Our target was a universal stress protein from Halobacteriales, an order of salt-loving archaea, and the sequence used may represent just one domain of it. The site was a β-strand and the helices on either side of it.

The target sequence: MRQTSDVDIVVATDGSEAASRGVDHALAIAETWDATVHALTVVPVPDDHATALPSAGREQADRRGQTLVLSVAARALDRDLCAETAVRYGRPHRVIASYADEVGANLIVLGGRENADYQGSMASRVAMATDRNVAPM

The starting design, an 85-residue minibinder: SPFEGYSPEEVRRILNKRMADKLAEMLIFFLRKPSEDILEIEKEKLPNGNVILHVKEKEGPFSIIVNAKPQKLVDRLIRRLKGGL

This is the structural model for those sequences.
């Protein structure tokens, strides 16, 4: 009976315990607003990422990333929510902002960095990037 | 009207910023109401209209960014507050 949602929430997680609490709150918000949950994890790499990863290291990163985002998606599905998943490579703030623009996210929930100062800086970078990267139409 | 002299695009931008701020306040209320685990919430309004909620939670901090541009959320909020006009 669930309609296509008008609300999209990006939840960025690195799998840490701190990120787990952010995910819990994001799911509660999504339940209240009947939002689609977009679970994202970013494998950090330098901007020149096209050249460097051995295939075995990339496969491991893919498996770990998929495990993380599928866990979030399963929890969303248990709550009767629509869920999408993504594993992306790059600098985290750029990837999060770009992905949020791609899915048209209304909210972005960030958790999972163990350094509170880094977490605050990441949120500011993402919040500035999601607006500045959208050109007027 | 306080919008006289503004282009339609300027009015929409102003309304989107106001609605992002209102949504952020509603989220603060929602986050505090169901749980004792929320210790502190700091709201940061950005020049581009986005709002960051910096949440100090018992098990670790997280952030919520409210995007000022998606009209869908603004429209949904308006419907939920007063759908019957």

The structures and binding effects that follow all came from prediction, and none was measured. Each mutant was made from the running best and compared with it. At the outset, the binder's third strand paired with the target's strand at Ile108 and Leu110, while its first helix lay against the target's His25, Ile29 and Trp33.

## Mutant 1: I65F

We began with I65F, in the binder's pairing strand. Ile65 made backbone hydrogen bonds with the target's Ile108 and nestled among Ile108, Leu110, Ala123, Val126 and Ala127.

The binder bearing I65F was predicted to stick to the target worse than the running best. Phenylalanine kept the backbone pairing and reached the target's Thr130, but lost Leu110 and Ala123. A flat ring probably fitted this hollow less well than a compact, branched side chain.

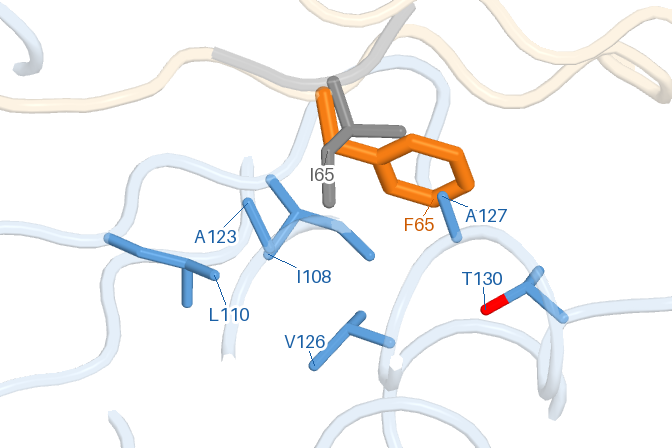
I65F beside the target's Ile108, Leu110, Ala123, Val126, Ala127 and Thr130, with the old side chain gray, the new one orange and target residues blue. Here and below, any dashes link polar atoms that lie close in one sampled model; the description keeps to bonds found in a majority of the models.

## Mutant 2: L31A/I65H

Next, L31A shortened a first-helix leucine that rested on the target's His25, and I65H put histidine in that same hollow.

For the L31A/I65H variant, we'd expect binding to be far weaker than the running best's. No reliable bound arrangement emerged. Lost packing or a polar ring in a greasy hollow could each have been responsible.

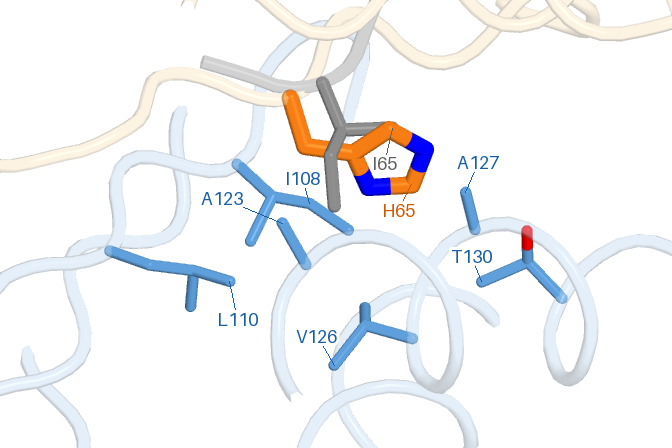
I65H with the target's Ile108, Leu110, Ala123, Val126, Ala127 and Thr130.

## Mutant 3: E59L

E59L removed a negative charge from a binder loop, where Glu59 lay against the target's Arg21.

The predicted takeaway for E59L was that binding held steady. Leucine leaned on Arg21 too, suggesting that this contact needed little more than the carbon part of a side chain. We kept the glutamate.

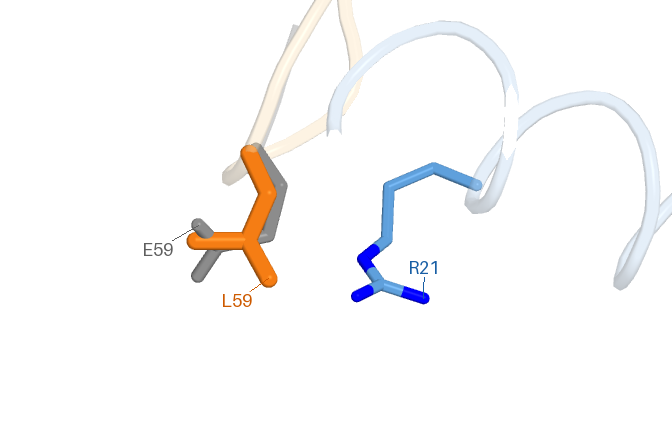
E59L beside the target's Arg21.

## Mutant 4: S63V

S63V took us back to the pairing strand, where the binder's Ser63 made backbone hydrogen bonds with the target's Leu110.

According to the prediction, S63V made the binder no better or worse at holding the target. Valine, which suits strands, preserved the pairing and added contact with the target's Ala123. The backbone apparently did the main work here, and serine stayed.

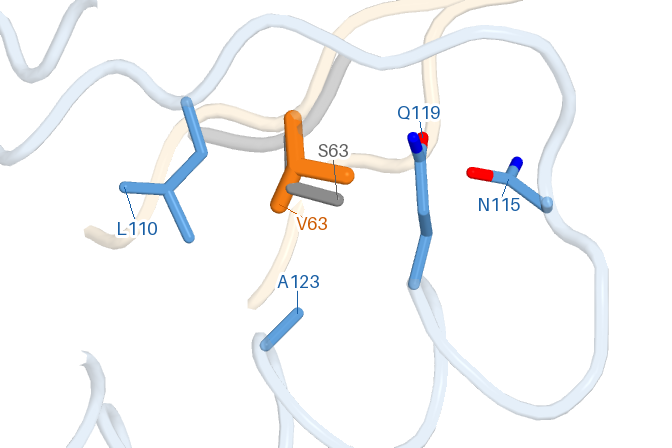
S63V near the target's Leu110, Asn115, Gln119 and Ala123.

## Mutant 5: H54R/P61D

Now consider H54R/P61D. His54, in the binder's second strand, only grazed the target's Gly120 and Ala123, while Pro61, in a loop, sat against the target's Ala116.

The binder bearing H54R/P61D was predicted to stick better than the running best, and it took over that role. Arg54 hydrogen-bonded to the target's Ser124, whereas Asp61 merely brushed Ala18, Gly111 and Gly112. Arginine's longer reach was a plausible explanation, though neither substitution was tried alone.

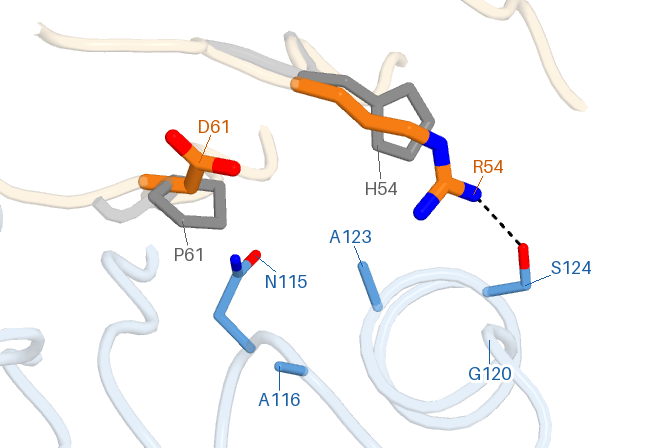
H54R and P61D with the target's Asn115, Ala116, Gly120, Ala123 and Ser124.

## Mutant 6: E57Q/I64T

In E57Q/I64T, the binder's Glu57 had formed a salt bridge with the target's Arg21 and a hydrogen bond with His25. Ile64, in the pairing strand, had packed against the target's Leu107 and Val109.

We'd expect this variant's binding to be far weaker than the running best's. Gln57 still touched Arg21 but made neither polar interaction, and Thr64 hardly met the target's strand. A charge pair and a hydrophobic contact went together, so we could not divide the blame.

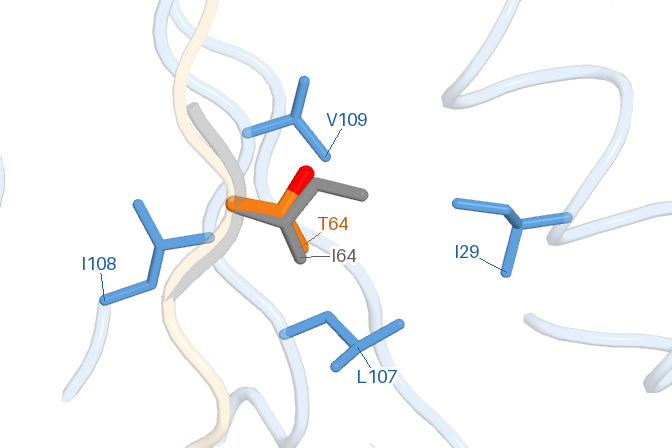
I64T with the target's Ile29, Leu107, Ile108 and Val109.

## Mutant 7: L23I

L23I moved the branch point of a side chain in the binder's first helix, where Leu23 rested on the target's Trp33.

The takeaway for L23I was that predicted binding stayed level. Isoleucine met the same tryptophan, whose broad ring seemed to accept either shape. Leucine remained.

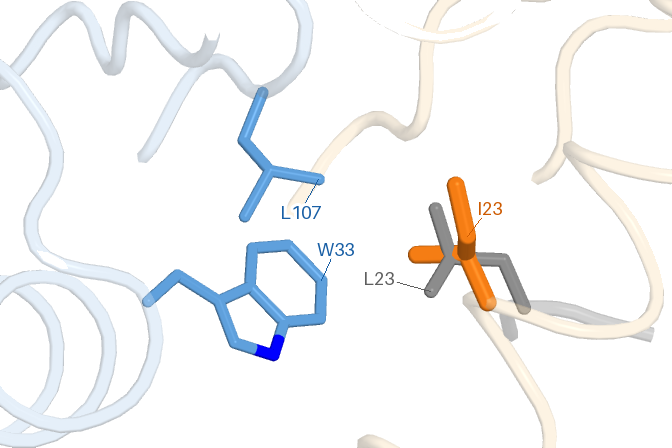
L23I near the target's Trp33 and Leu107.

## Mutant 8: N48Y/P70M

N48Y/P70M changed two binder loops. Asn48 hydrogen-bonded to the backbone of the target's Ala127 and touched Asp131, while Pro70 had no consistent partner.

According to the prediction, N48Y/P70M made the binder worse at holding the target. Tyr48 gave up the Ala127 bond, packed against Asp131 and Ala135, and made a backbone hydrogen bond to Asp131. Met70 found no partner either. Neighboring binder residues also picked up Asp131, but the binder's Leu31 lost the target's His25. The new contacts may have come at the expense of the overall fit, or losing proline may have loosened its loop.

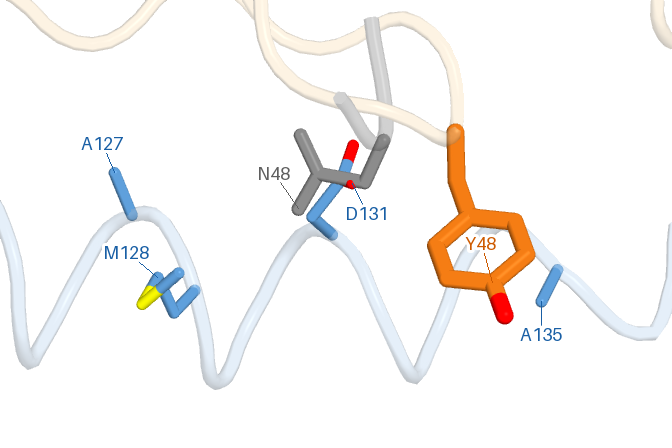
N48Y with the target's Ala127, Met128, Asp131 and Ala135.

## Mutant 9: L27F/D37T

Then came L27F/D37T. Leu27, in the binder's first helix, fitted among the target's Ile29, Trp33 and Leu107, and Asp37, in a loop, formed a salt bridge with the target's Arg21.

The binder bearing L27F/D37T was predicted to stick far worse than the running best. Phe27 kept Ile29 and Leu107 but lost Trp33, which the binder's Met26 now touched, and Thr37 scarcely reached Arg21. Either an ill-fitting ring or the missing charge might have done the damage.

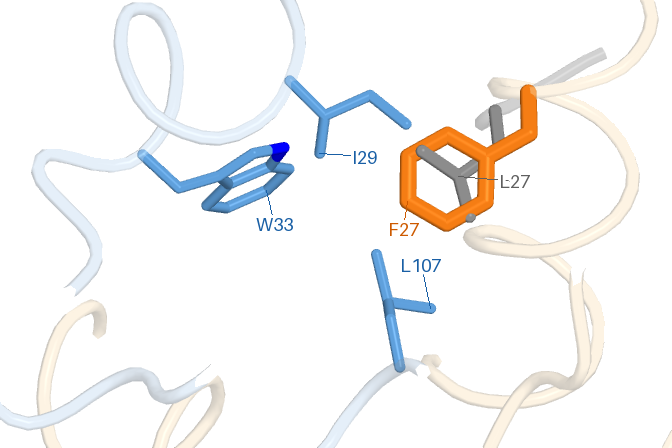
L27F with the target's Ile29, Trp33 and Leu107.

## Mutant 10: I65R/K69W

I65R/K69W placed arginine where the binder's Ile65 met the target's Ile108, Ala123, Val126 and Ala127. It also replaced Lys69, a loop residue that skimmed the target's Gly104 and Ala105.

For this variant, we'd expect binding to be far weaker than the running best's. The prediction could not settle on a convincing complex. Burying a charge among hydrophobic side chains is costly, making arginine the natural suspect, although tryptophan may have contributed.

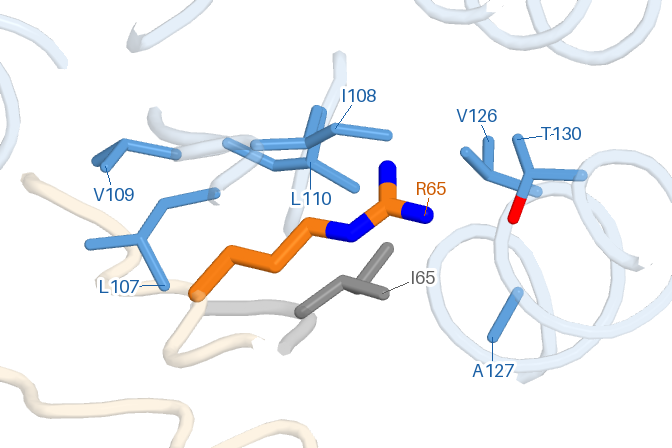
I65R laid onto the earlier design's pose, with the target's Leu107, Ile108, Val109, Leu110, Val126, Ala127 and Thr130.

## Mutant 11: P47V

P47V altered the loop after the binder's first strand, where Pro47 made no lasting contact with the target.

The predicted takeaway for P47V was that binding held steady. Valine stayed clear of the target too, and the loop apparently managed without proline's rigidity. We did not carry it forward.

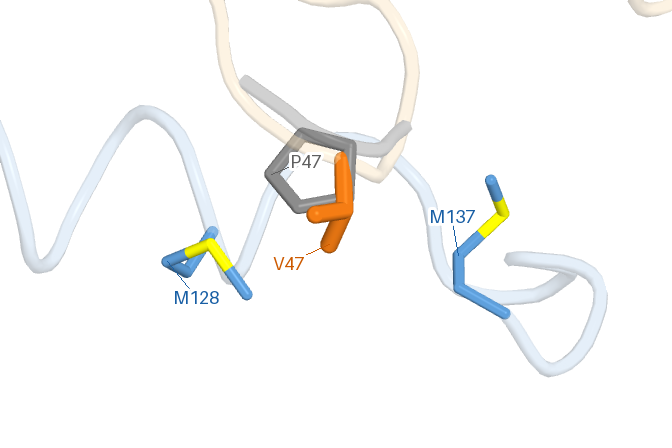
P47V with the target's Met128 and Met137.

## Mutant 12: L31S

L31S put a small polar side chain in place of the binder's Leu31, which lay on the target's His25.

According to the prediction, L31S made the binder far worse at holding the target. Serine made no stable contact, and the binder's neighboring Phe30 lost the target's Ile29. A new salt bridge from the binder's Glu59 to Arg21 did not compensate. Leucine probably helped seat this end of the helix, which would also fit the earlier mutant carrying L31A.

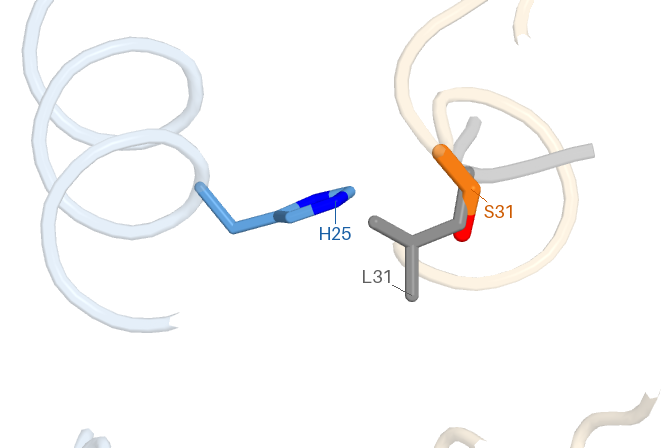
L31S beside the target's His25.

## Mutant 13: Q71M

With Q71M we moved to the binder's second helix, where Gln71 lightly touched the target's Asn106.

The binder bearing Q71M was predicted to stick about as well as the running best. Methionine packed more closely on Asn106, while other contacts came and went across the interface. A greasy side chain presumably had little to gain from this polar partner, and glutamine stayed.

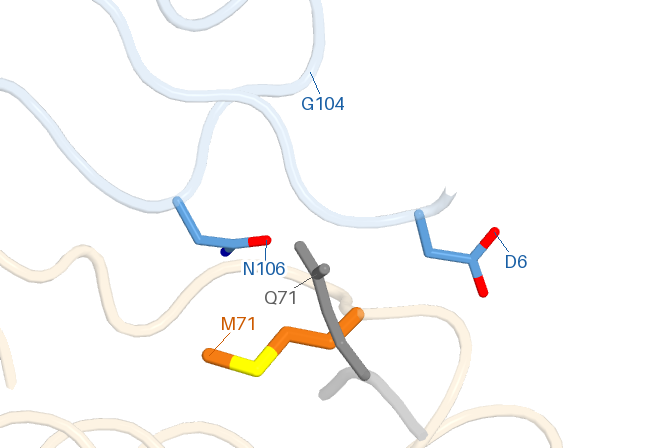
Q71M near the target's Asp6, Gly104 and Asn106.

## Mutant 14: P34R/N67P

P34R/N67P removed one proline and introduced another. Pro34, at the end of the binder's first helix, had no regular target contact. Asn67, just past the pairing strand, hydrogen-bonded to the target's Thr130 and to the backbone of Ala105 and Asn106.

For the P34R/N67P variant, we'd expect binding to be stronger than the running best's, so both substitutions were carried forward. Arg34 packed against the target's Ala28, but Pro67 lost those hydrogen bonds and only brushed Ala105, Asn106 and Leu107. The contacts alone hardly explained the gain. Perhaps proline stiffened the loop, or perhaps arginine's packing outweighed the loss.

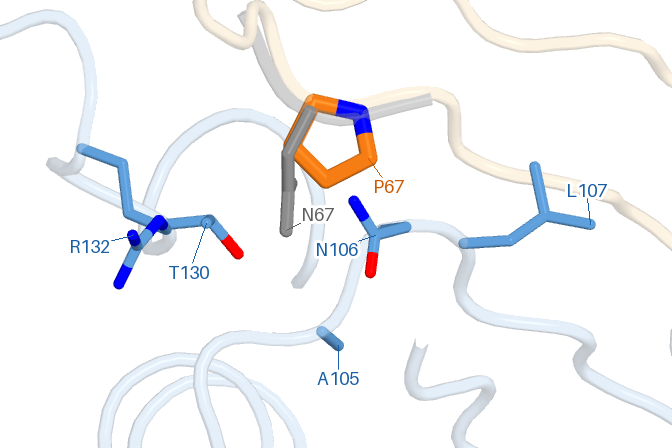
N67P with the target's Ala105, Asn106, Leu107, Thr130 and Arg132.

## Mutant 15: K17R

K17R swapped one positive side chain for another in the binder's first helix, where Lys17 had no steady partner on the target.

The takeaway for K17R was that predicted binding hardly moved. Arginine just reached the target's Val134 and Ala135, probably too lightly to matter, and a few hydrogen bonds gained elsewhere made no evident difference. Lysine remained.

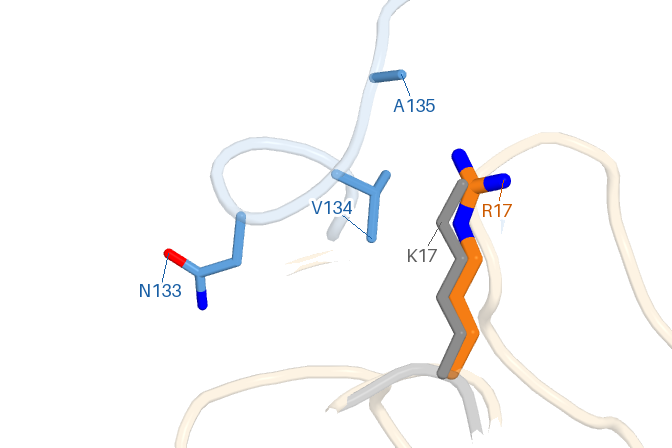
K17R near the target's Asn133, Val134 and Ala135.

## Mutant 16: S35V/F62Y

S35V/F62Y changed two binder residues near the target's His25. Ser35, in a loop, grazed it and Arg21, while Phe62, in the pairing strand, lay against it and Gly22.

According to the prediction, S35V/F62Y made the binder worse at holding the target. Both new side chains packed on His25, and tyrosine hydrogen-bonded to it. However, Tyr62 lost Gly22, and the binder's Glu57 no longer packed on His25. A ring can lie very close to a glycine, so the added hydroxyl may have spoiled a snug fit, though valine could also have crowded the area.

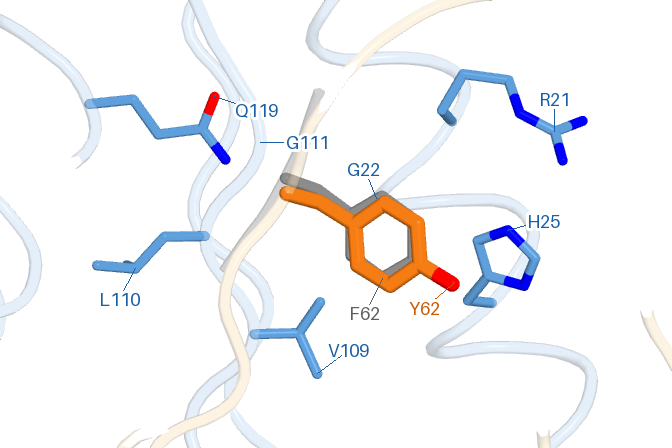
F62Y with the target's Arg21, Gly22, His25, Val109, Leu110, Gly111 and Gln119.

## Mutant 17: E59I

E59I revisited the binder's Glu59, which still leaned on the target's Arg21.

The binder bearing E59I was predicted to stick as well as the running best. Isoleucine touched Arg21 and the target's Glu17, while the binder's Glu57 shifted its contacts from His25 toward Arg21. As with leucine, the charge at position 59 seemed dispensable, but removing it earned nothing, and glutamate stayed.

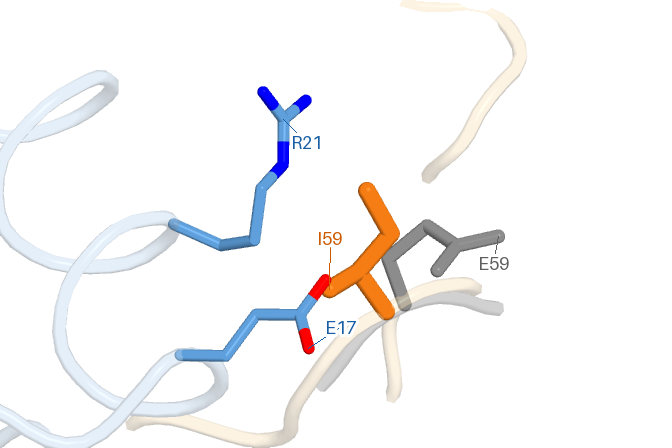
E59I beside the target's Glu17 and Arg21.

## Mutant 18: L73E

L73E brought a negative charge to the binder's second helix. Leu73 had touched the target's Val7 in the starting design, but by now had no dependable contact.

For the L73E variant, we'd expect binding to be stronger than the running best's, and it became the new running best. Glutamate itself only brushed the target's Asn106. Elsewhere, salt bridges appeared between the binder's Arg80 and the target's Asp6, and between the binder's Asp37 and the target's Arg21. The benefit was likely indirect, perhaps because a polar residue let the helix settle differently.

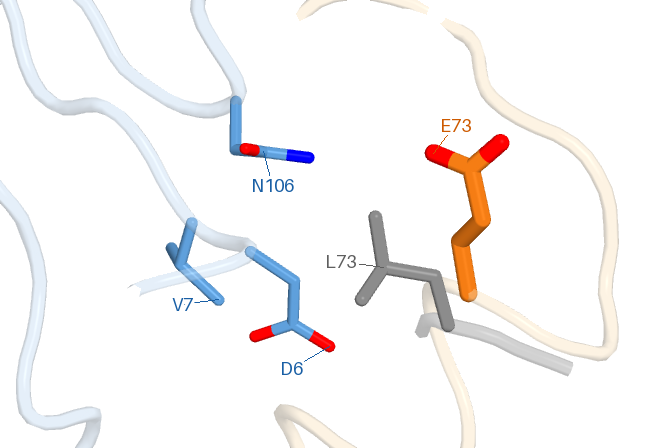
L73E near the target's Asp6, Val7 and Asn106.

## Mutant 19: I38M/R76A

In I38M/R76A, the binder's loop residue Ile38 had skimmed the target's His25, and Arg76, in the second helix, had formed a salt bridge with the target's Asp6.

The predicted takeaway for I38M/R76A was that binding held steady, and neither substitution was kept. Neither new residue made lasting contact. The salt bridges from the binder's Asp37 and Arg80 vanished too, while its Glu59 paired with the target's Arg21 and its Glu57 hydrogen-bonded to His25. Such charge pairs seemed partly interchangeable, which cautioned against crediting them with the previous gain.

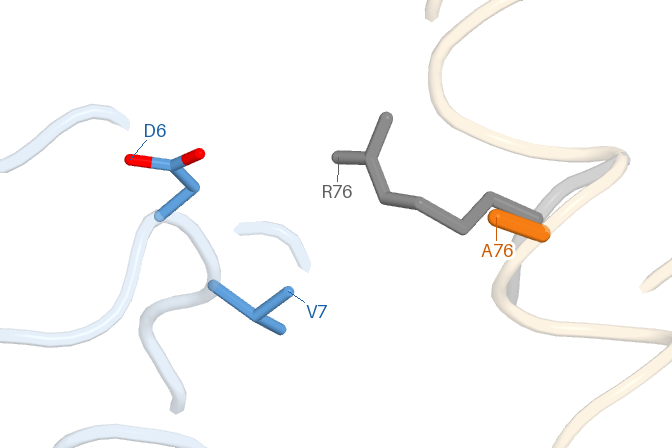
R76A near the target's Asp6 and Val7.

## The overall best and its interface

The best design was mutant 18, carrying P34R/H54R/P61D/N67P/L73E. It was predicted to bind far better than the starting design, with a confidently modelled interface.

Its sequence: SPFEGYSPEEVRRILNKRMADKLAEMLIFFLRKRSEDILEIEKEKLPNGNVILRVKEKEGDFSIIVPAKPQKEVDRLIRRLKGGL

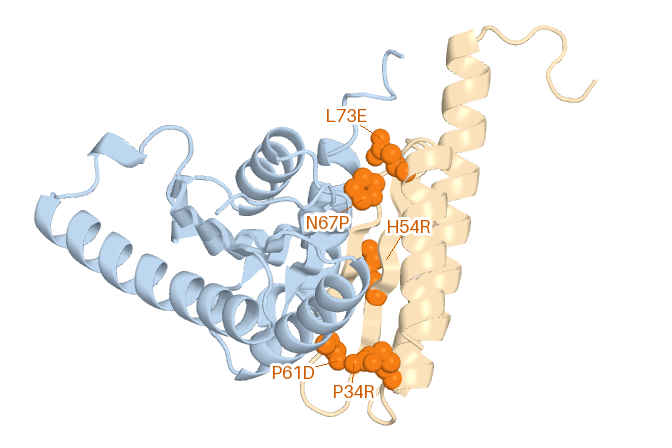
The whole final complex, with the target pale blue, the binder pale orange and side chains that differ from the start as orange spheres.

So what did this target want? The predictions favored a binder strand paired through positions 63 and 65 with the target's Leu110 and Ile108. Position 65 did best with a compact, branched hydrophobic side chain, and every mutant with a ring or a charge there fared worse. Position 63 accepted serine or valine.

Around that strand, the predictions favored hydrophobic cover. The binder's Leu31 and Phe62 lay on the target's His25, Leu27 and Phe30 on Ile29, and Ile64 on Leu107. Leucine or isoleucine at position 23 met Trp33, joined in the final model by the binder's Leu77 and Leu81. A small polar residue at position 31 was clearly one to avoid. The evidence against threonine at 64 and larger aromatics at 27, 48 and 62 came only from paired substitutions.

At the edges, the favored design placed the binder's Asp37 and Glu57 by the target's Arg21, Arg54 by Ser124, and Asn48 and Asn50 on the backbone of Ala127. It also had glutamate at 73, the only gain traced to a single substitution. Extra hydrophobic contacts at the rim brought no predicted benefit by themselves, so the predictions favored preserving the close-fitting core and surrounding it with polar side chains.